We start with a 72-residue minibinder that lays two helices against a helical patch on its target, a bacterial beta-lactamase hydrolase-like protein phosphatase-like domain-containing protein.

Here is the target sequence, which may be one domain of that protein: MLNEQQINDQITIGGKPDANEIQNLKQRGFRTIVNLLTPDEPGYAGEEREVEDAGLTYASVPVSPDLLDDIAVARFTGAITSSDGPVAVHCKGGGRAGIMTLLHLAVNSGWTLQHALDEGEKMGVKIGPDSPYRAFFEDYMRRHSAGER

And here is the starting design: QMSRKEKLQEEILELLFRWPKEFKGDPEDQKAYKKLWGKFGRYVREMSEEELEELKREVLELYERSRRRQAQ

Backbone model:
């Protein structure tokens, strides 16, 4: 995948794979592809069939500044947690994949907001003050930070 | 103000996040946990109030099984 980065043993992020790249992911032992593209983005249509033809599980979790909410994060976490093996997460170039993966890891690991920001920086996740996702990220972490129930 | 559906969604989500923090999990409980997460993640936006109530019951049943194993 374009800008492919393995985050941990379960999660690899990147840009949109074509049909050949999807077959390669299967051969490399991936079990699930999570597509973060919105339905109106180029390459969204037809991917579900390509993924299923490769024998992989497909999950569509559209992400944009307008669509990101707690349920989108929950749907993302559900796709990761229910997978029988490694998951490839993609958007167009990998940026949204990084943000969603960071949110997922932060809640599952019980991270504080500051710790999540520090880990995001190590991962190269662009969640700076100018990101259209920053306000949601901060609010989400505040509501799910360690010590909050 | 949150609707009843939104409240049920939040309750289920909290239970799913909390379970692995309280239980290390027998393999069968881990399998059930993953399946419940998958069902919630795939269908949560389309579930009726009644379907969400049923899913919550399934999650609570997982908790009860896990508590019984941990007590022994």
């Amino acid at each position: 995948m374009l800008n492919e980065q393995q985050i941990n043993d379960q999660i690899t992020i990147g840009g949109k794979p074509d049909a050949n790249e999807i077959q390669n992911l299967k051969q490399r032992g991936f079990r699930t592809i999570v597509n973060l593209l919105t339905p109106d983005e180029p390459g969204y249509a037809g991917e579900e069939r390509e993924v299923e033809d490769a024998g992989l599980t497909y999950a569509s979790v559209p992400v944009s500044p307008d669509l990101l909410d707690d349920i989108a994060v929950a749907r993302f976490t559900g796709a990761i947690t229910s997978s029988d093996g490694p998951v490839a997460v993609h958007c167009k170039g990998g940026g949204r994949a990084g943000i969603m993966t960071l949110l997922h890891l932060a809640v599952n690991s019980g991270w504080t907001l500051q710790h999540a920001l520090d880990e995001g920086e190590k991962m190269g996740v662009k969640i700076g003050p100018d990101s259209p996702y920053r306000a949601f990220f901060e609010d989400y972490m505040r509501r799910h930070s360690a010590g909050e129930r | 103000q949150m609707s009843r559906k939104e409240k049920l969604q939040e309750e289920i989500l909290e239970l799913l996040f909390r379970w692995p923090k309280e239980f290390k999990g027998d393999p069968e409980d881990q399998k059930a946990y993953k399946k419940l997460w998958g069902k919630f993640g795939r269908y949560v936006r389309e579930m009726s109030e009644e379907e969400l109530e049923e899913l919550k019951r399934e999650v609570l049943e997982l908790y009860e099984r896990s508590r019984r194993r941990q007590a022994q």

Every structure and every effect on binding is a computational judgement of a modelled interface, not a measurement.

From the binder's first helix, Gln9 rests on the target's Ile71, Leu13 on its Ala74 and Phe17 on its Val107. From the second, Trp37 spreads across the target's Ala74, Thr77, Gly78 and Thr81, with Lys34 also on Thr81 and Phe40 on Ala74. The binder's Gly41 makes a backbone hydrogen bond to target Arg75, while its Val44 and Arg45 lie against target Ile71 and Arg75. Arg45 also forms a salt bridge with target Asp69, though it sits near the like charge of Arg75.

We compare each mutant with the best design so far, which I'll call the reference. Edits are always in the binder.

If we put threonine in place of Ser3 and serine in place of Asp26, the binder is predicted to bind better. Both are loop positions with no lasting hold on the target before or after, so the contacts don't explain the gain. We carry both edits forward.

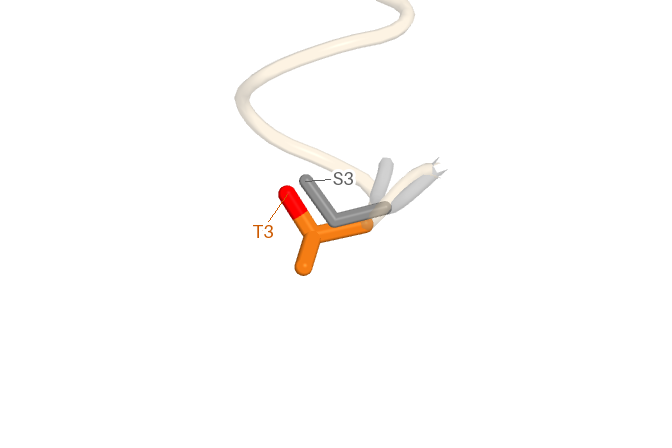
Threonine in place of Ser3, old side chain gray and new orange; target residues, blue in other close-ups, are too distant to be drawn. The close-ups each come from a single predicted structure, whose polar contacts are dashed; some don't hold up in repeat predictions, and the text doesn't count them.

As a result of alanine in place of Leu13, asparagine in place of Phe40 and glutamate in place of Val44, much predicted affinity is lost. The old side chains covered target Ile71, Ala74 and Arg75, and the mutant can't be placed reliably. Stripping away so much hydrophobic surface is a likely cause, though we can't single out one edit.

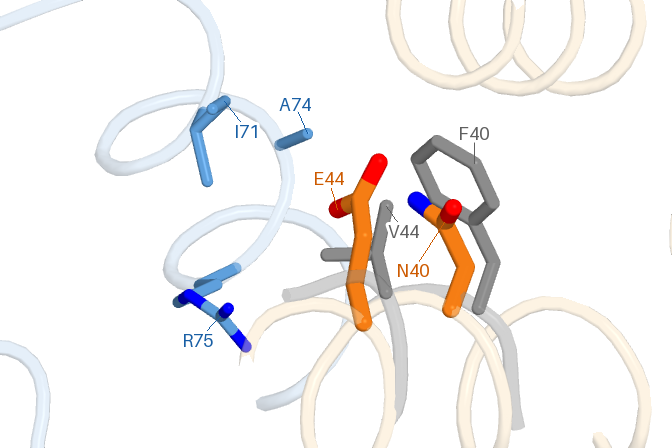
Glutamate in place of Val44 and asparagine in place of Phe40, with target Ile71, Ala74 and Arg75.

Carrying valine in place of Phe17, methionine in place of Phe40 and isoleucine in place of Val44, the modelled complex appears far less stable than the reference. The original residues met target Val107, Ala74, Ile71 and Arg75; now no clear binding mode emerges. All the replacements are hydrophobic, which suggests that shape matters too.

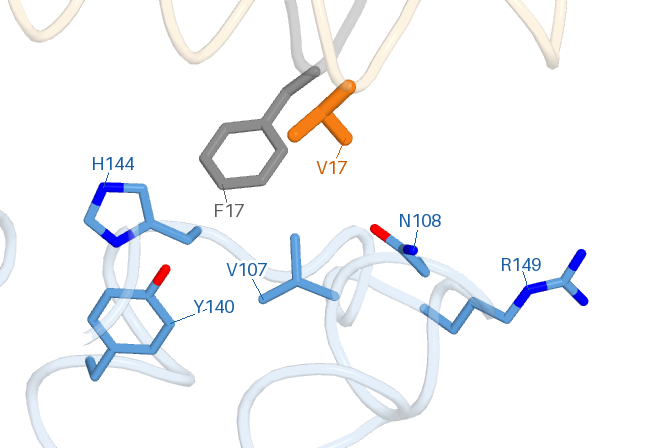
Valine in place of Phe17, with target Val107, Asn108, Tyr140 and His144.

Following methionine in place of Glu10, tryptophan in place of Phe17 and glutamate in place of Phe40, the complex is predicted to be far less stable. Glu10 had no regular partner, but the phenylalanines lay on target Val107 and Ala74. The mutant's placement is uncertain; a bulkier ring at one site or a charge at the other could be responsible.

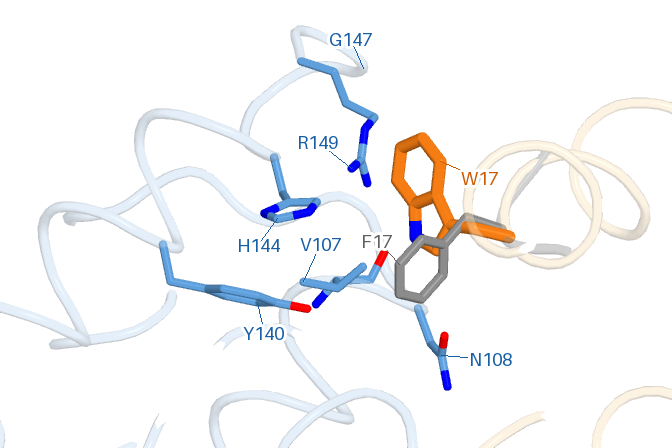
Tryptophan in place of Phe17, laid onto the reference pose near target Val107, Asn108 and His144.

Computed against the reference, leucine in place of Lys34 is strongly negative for binding. Lysine leaned on target Thr81, and with leucine the binder finds no dependable position. Perhaps this spot suits a long, flexible side chain whose polar tip can stay in water.

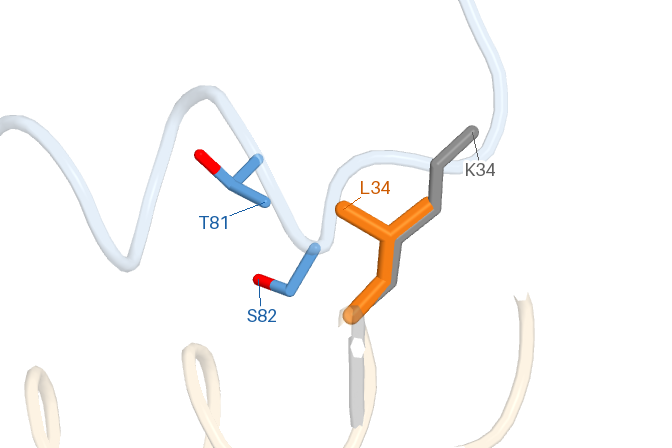
Leucine in place of Lys34, laid onto the reference pose beside target Thr81 and Ser82.

If we put asparagine in place of Gly41, the binder is expected to bind far worse. Glycine brought the backbone close enough to hydrogen-bond with target Arg75. We have no trustworthy structure of the mutant complex, but asparagine plausibly needs more room than this close approach allows.

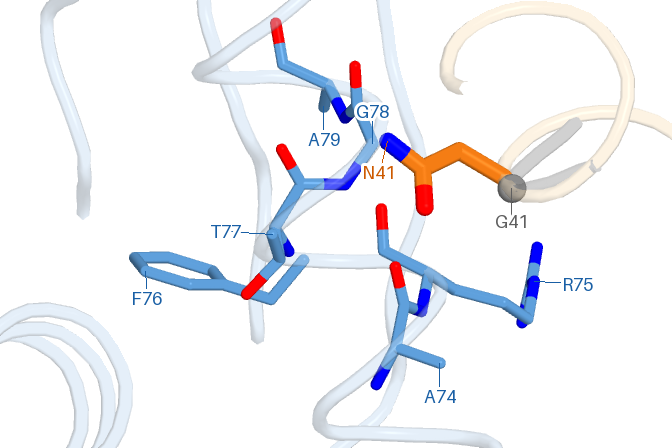
Asparagine in place of Gly41, laid onto the reference pose by target Arg75, Gly78 and Ala79.

As a result of isoleucine in place of Leu13, a great deal of predicted affinity is gained. Isoleucine sits on target Ala74 just as leucine did, and the binder's Phe17 now also reaches target Thr77. The two side chains are isomers, so moving the branch nearer the backbone may simply seat the first helix more snugly. This mutant becomes the reference.

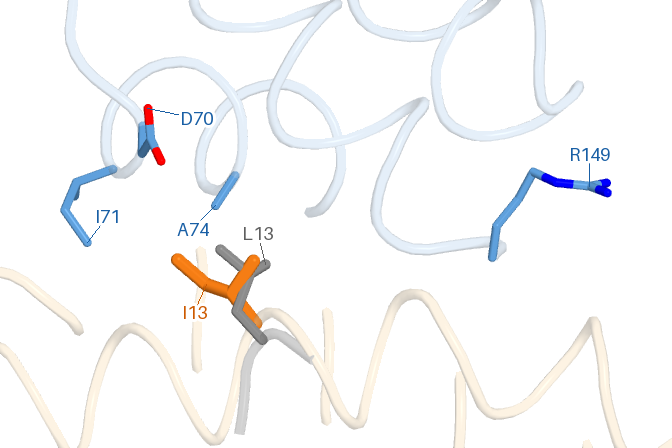
Isoleucine in place of Leu13, with target Asp70, Ile71 and Ala74.

Carrying serine in place of Lys34 and tyrosine in place of Gly38, the modelled complex appears much less stable than the reference. Serine trades lysine's packing on target Thr81 for a hydrogen bond to its backbone. Tyrosine presses on target Ser82, where glycine only grazed Gly78 and Ser82. Meanwhile the binder's Val44 leaves target Ile71, and its Glu10 approaches the like-charged target Asp70. The new contacts may come at the price of shifting the whole binder.

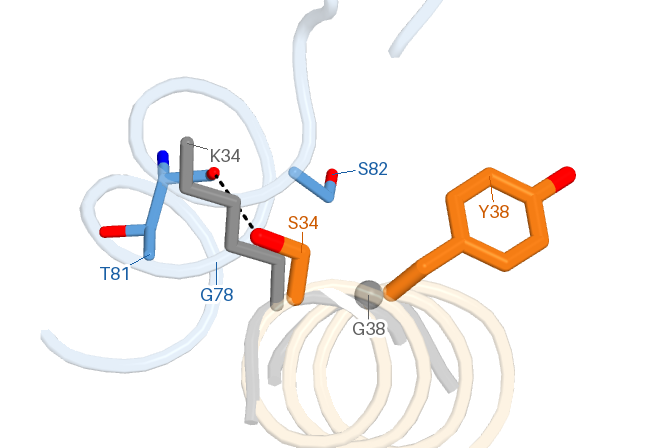
Serine in place of Lys34 and tyrosine in place of Gly38, with target Gly78, Thr81 and Ser82.

Following asparagine in place of Trp37, the complex is predicted to be far less stable. The indole covered target Ala74, Thr77, Gly78 and Thr81, and without it no convincing arrangement appears. Those small residues offer a shallow surface, which a broad ring probably fills much better than a short amide.

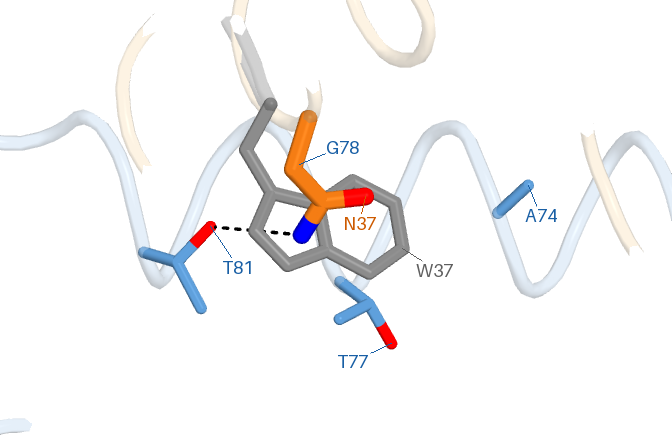
Asparagine in place of Trp37, with target Ala74, Thr77, Gly78 and Thr81.

Computed against the reference, leucine in place of Ile13 with aspartate in place of Arg45 is strongly negative for binding. The mutant has no well-defined pose. It undoes the helpful edit over target Ala74, and puts an acid where arginine paired with target Asp69. Repulsion there is plausible, but we can't separate the effects.

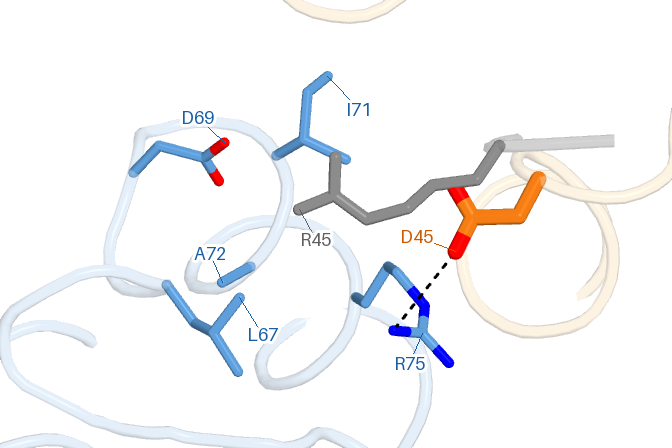
Aspartate in place of Arg45, with target Asp69, Ile71 and Arg75.

If we put histidine in place of Lys21, the binder is predicted to bind about equally well. This first-helix lysine only brushed target Val107, whereas histidine hydrogen-bonds to the backbone of target Asn108. That bond may merely replace one with water. We keep lysine.

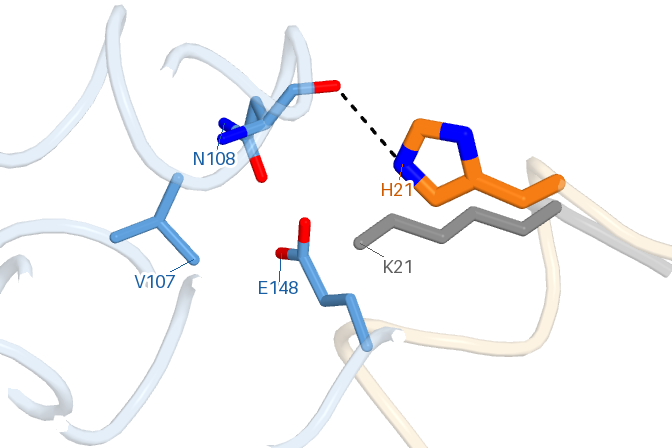
Histidine in place of Lys21, with target Val107, Asn108 and Glu148.

As a result of phenylalanine in place of both Ile13 and Trp37, predicted affinity falls sharply. At position 13 the ring keeps target Ala74 and adds Thr77, but the binder's Phe17 loses Thr77. At position 37 the smaller ring no longer reaches Ala74. The packing seems to be reshuffled into a poorer fit, and either edit could be responsible.

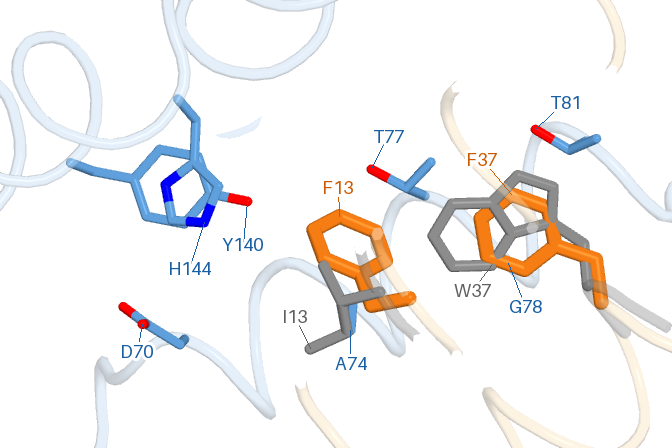
Phenylalanine in place of Trp37 and Ile13, with target Ala74, Thr77, Gly78 and Thr81.

Carrying serine in place of Gln9, lysine in place of Ile13 and arginine in place of Lys21, the modelled complex appears far less stable than the reference. Lysine stays on target Ala74, adding a salt bridge to Asp70 and a hydrogen bond to His144, while arginine bonds to the backbone of target Val107. But serine hardly reaches target Ile71, the binder's Val44 and Phe17 lose Ile71 and Thr77 respectively, and its Glu10 nears Asp70. The polar gains apparently don't repay the lost packing.

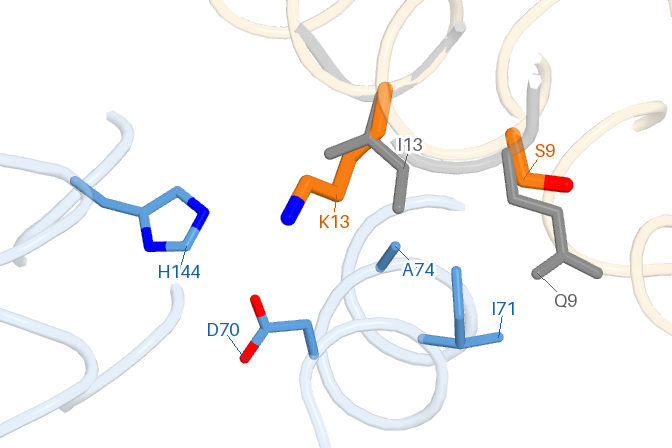
Lysine in place of Ile13 and serine in place of Gln9, with target Asp70, Ile71, Ala74 and His144.

Following tyrosine in place of Trp37 and glutamate in place of Arg45, the complex is predicted to be much less stable. Glutamate forms a salt bridge with target Arg75, but gives up arginine's packing and its bridge to target Asp69. Tyrosine, like phenylalanine, misses target Ala74, although the binder's Phe40 settles against it. That again hints that tryptophan's reach matters, without isolating it.

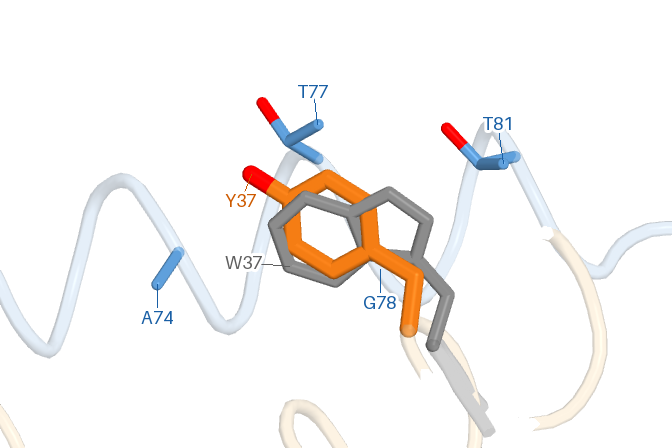
Tyrosine in place of Trp37, with target Ala74, Thr77, Gly78 and Thr81.

Computed against the reference, leucine in place of Ile13, glutamate in place of Lys21 and alanine in place of Gly41 are together strongly negative for binding. These positions faced target Ala74, Val107 and Arg75, and the mutant's pose is too uncertain to read. Losing isoleucine could account for much of this, so we learn little about the other edits.

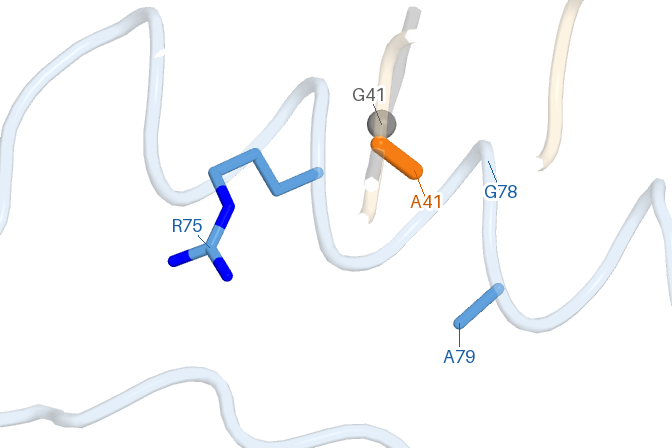
Alanine in place of Gly41, with target Arg75, Gly78 and Ala79.

If we put leucine in place of Gln9, the binder is expected to bind worse. Glutamine lay against target Ile71, which leucine only skims. The binder's Ile13 picks up Ile71 as Val44 lets go of it, and its Phe40 meets target Ala74 and Arg75. Those gains seem not to compensate; a greasier residue needn't fit a hydrophobic partner better.

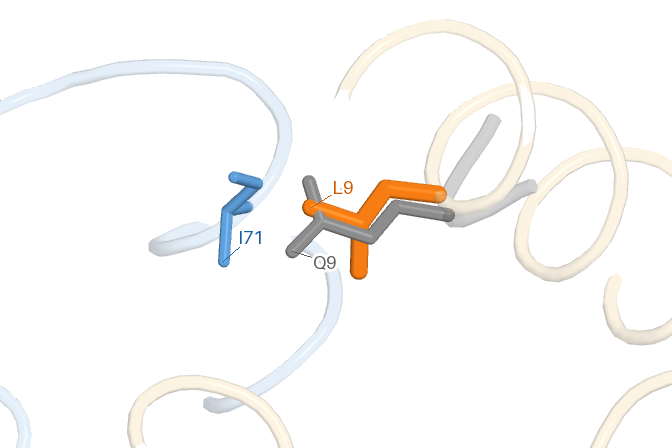
Leucine in place of Gln9, with target Ile71.

As a result of arginine in place of Lys21, predicted affinity is essentially neither gained nor lost. Where lysine made only glancing contact, arginine hydrogen-bonds to the backbones of target Val107 and His144. The binder's Phe40 meets target Ala74, but its Glu10 nears the like-charged target Asp70, perhaps offsetting any benefit. The reference stands.

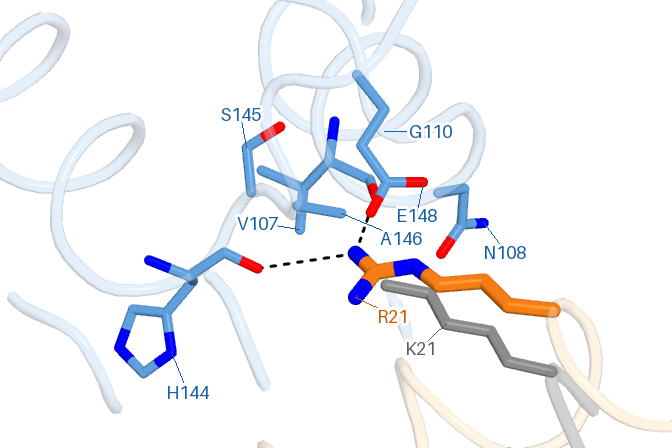
Arginine in place of Lys21, with target Val107, Asn108 and His144.

Carrying leucine in place of Phe17, alanine in place of Gly41 and leucine in place of Arg45, the modelled complex appears more stable than the reference. Leu17 keeps target Val107 but releases Thr77. Ala41 retains the backbone hydrogen bond and nestles against target Arg75 and Gly78. Leu45 gives up target Asp69 and Ile71, yet lies on Arg75 without bringing a like charge. Elsewhere the binder's Phe40 gains target Ala74, and its Val44 loses Ile71. Closer packing and less repulsion around Arg75 may explain the gain, though no single edit can take the credit. We keep all three.

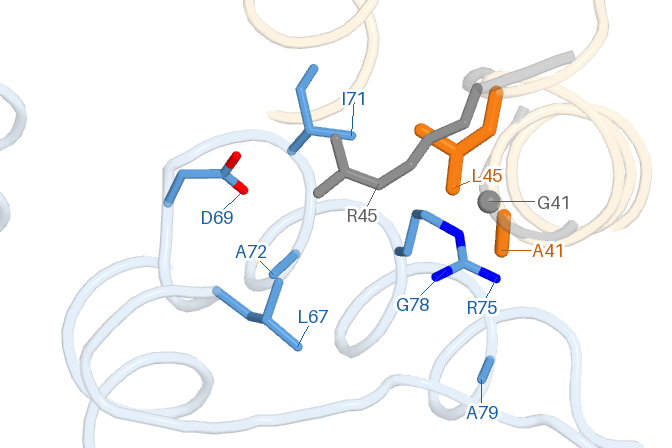
Leucine in place of Arg45 and alanine in place of Gly41, with target Asp69, Ile71, Arg75 and Gly78.

That mutant is the best design overall. It has a confidently modelled interface and is predicted to bind far better than the start, from which it differs by Thr3, Ile13, Leu17, Ser26, Ala41 and Leu45.

Here is its sequence: QMTRKEKLQEEIIELLLRWPKEFKGSPEDQKAYKKLWGKFARYVLEMSEEELEELKREVLELYERSRRRQAQ

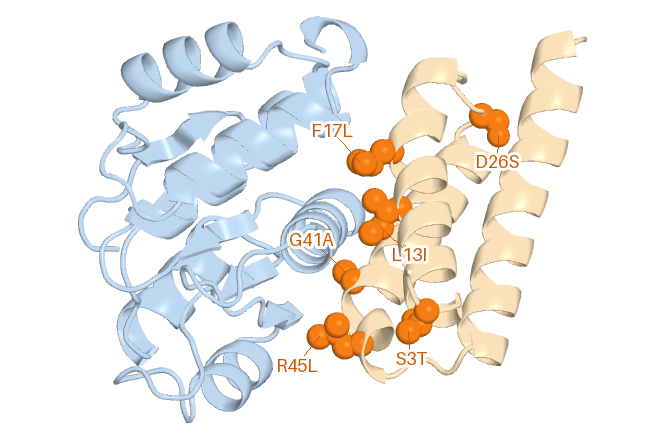
The whole final complex, target pale blue and binder pale orange, with side chains that differ from the start as orange spheres.

So what does this target want? The predictions favor closely fitted, largely nonpolar packing along its helix from Ile71 to Thr81. On the binder, the clearest preferences are isoleucine at 13, over target Ala74, and tryptophan at 37, spanning Ala74 to Thr81. Around target Arg75, they favor a small residue at binder position 41 and an uncharged one at 45: alanine and leucine, which succeed in combination with leucine at 17 on target Val107. The binder's Phe40 and Val44 are worth keeping, though they are only ever changed alongside other residues.

At the margins, the predictions prefer the binder's long, polar Gln9 and Lys34 to leucine, and extra hydrogen bonds from position 21 bring no clear gain. They argue against asparagine at 37 or 41 and, less directly, against smaller rings at 37 or trading the central hydrophobic packing for charges, even when a new salt bridge appears.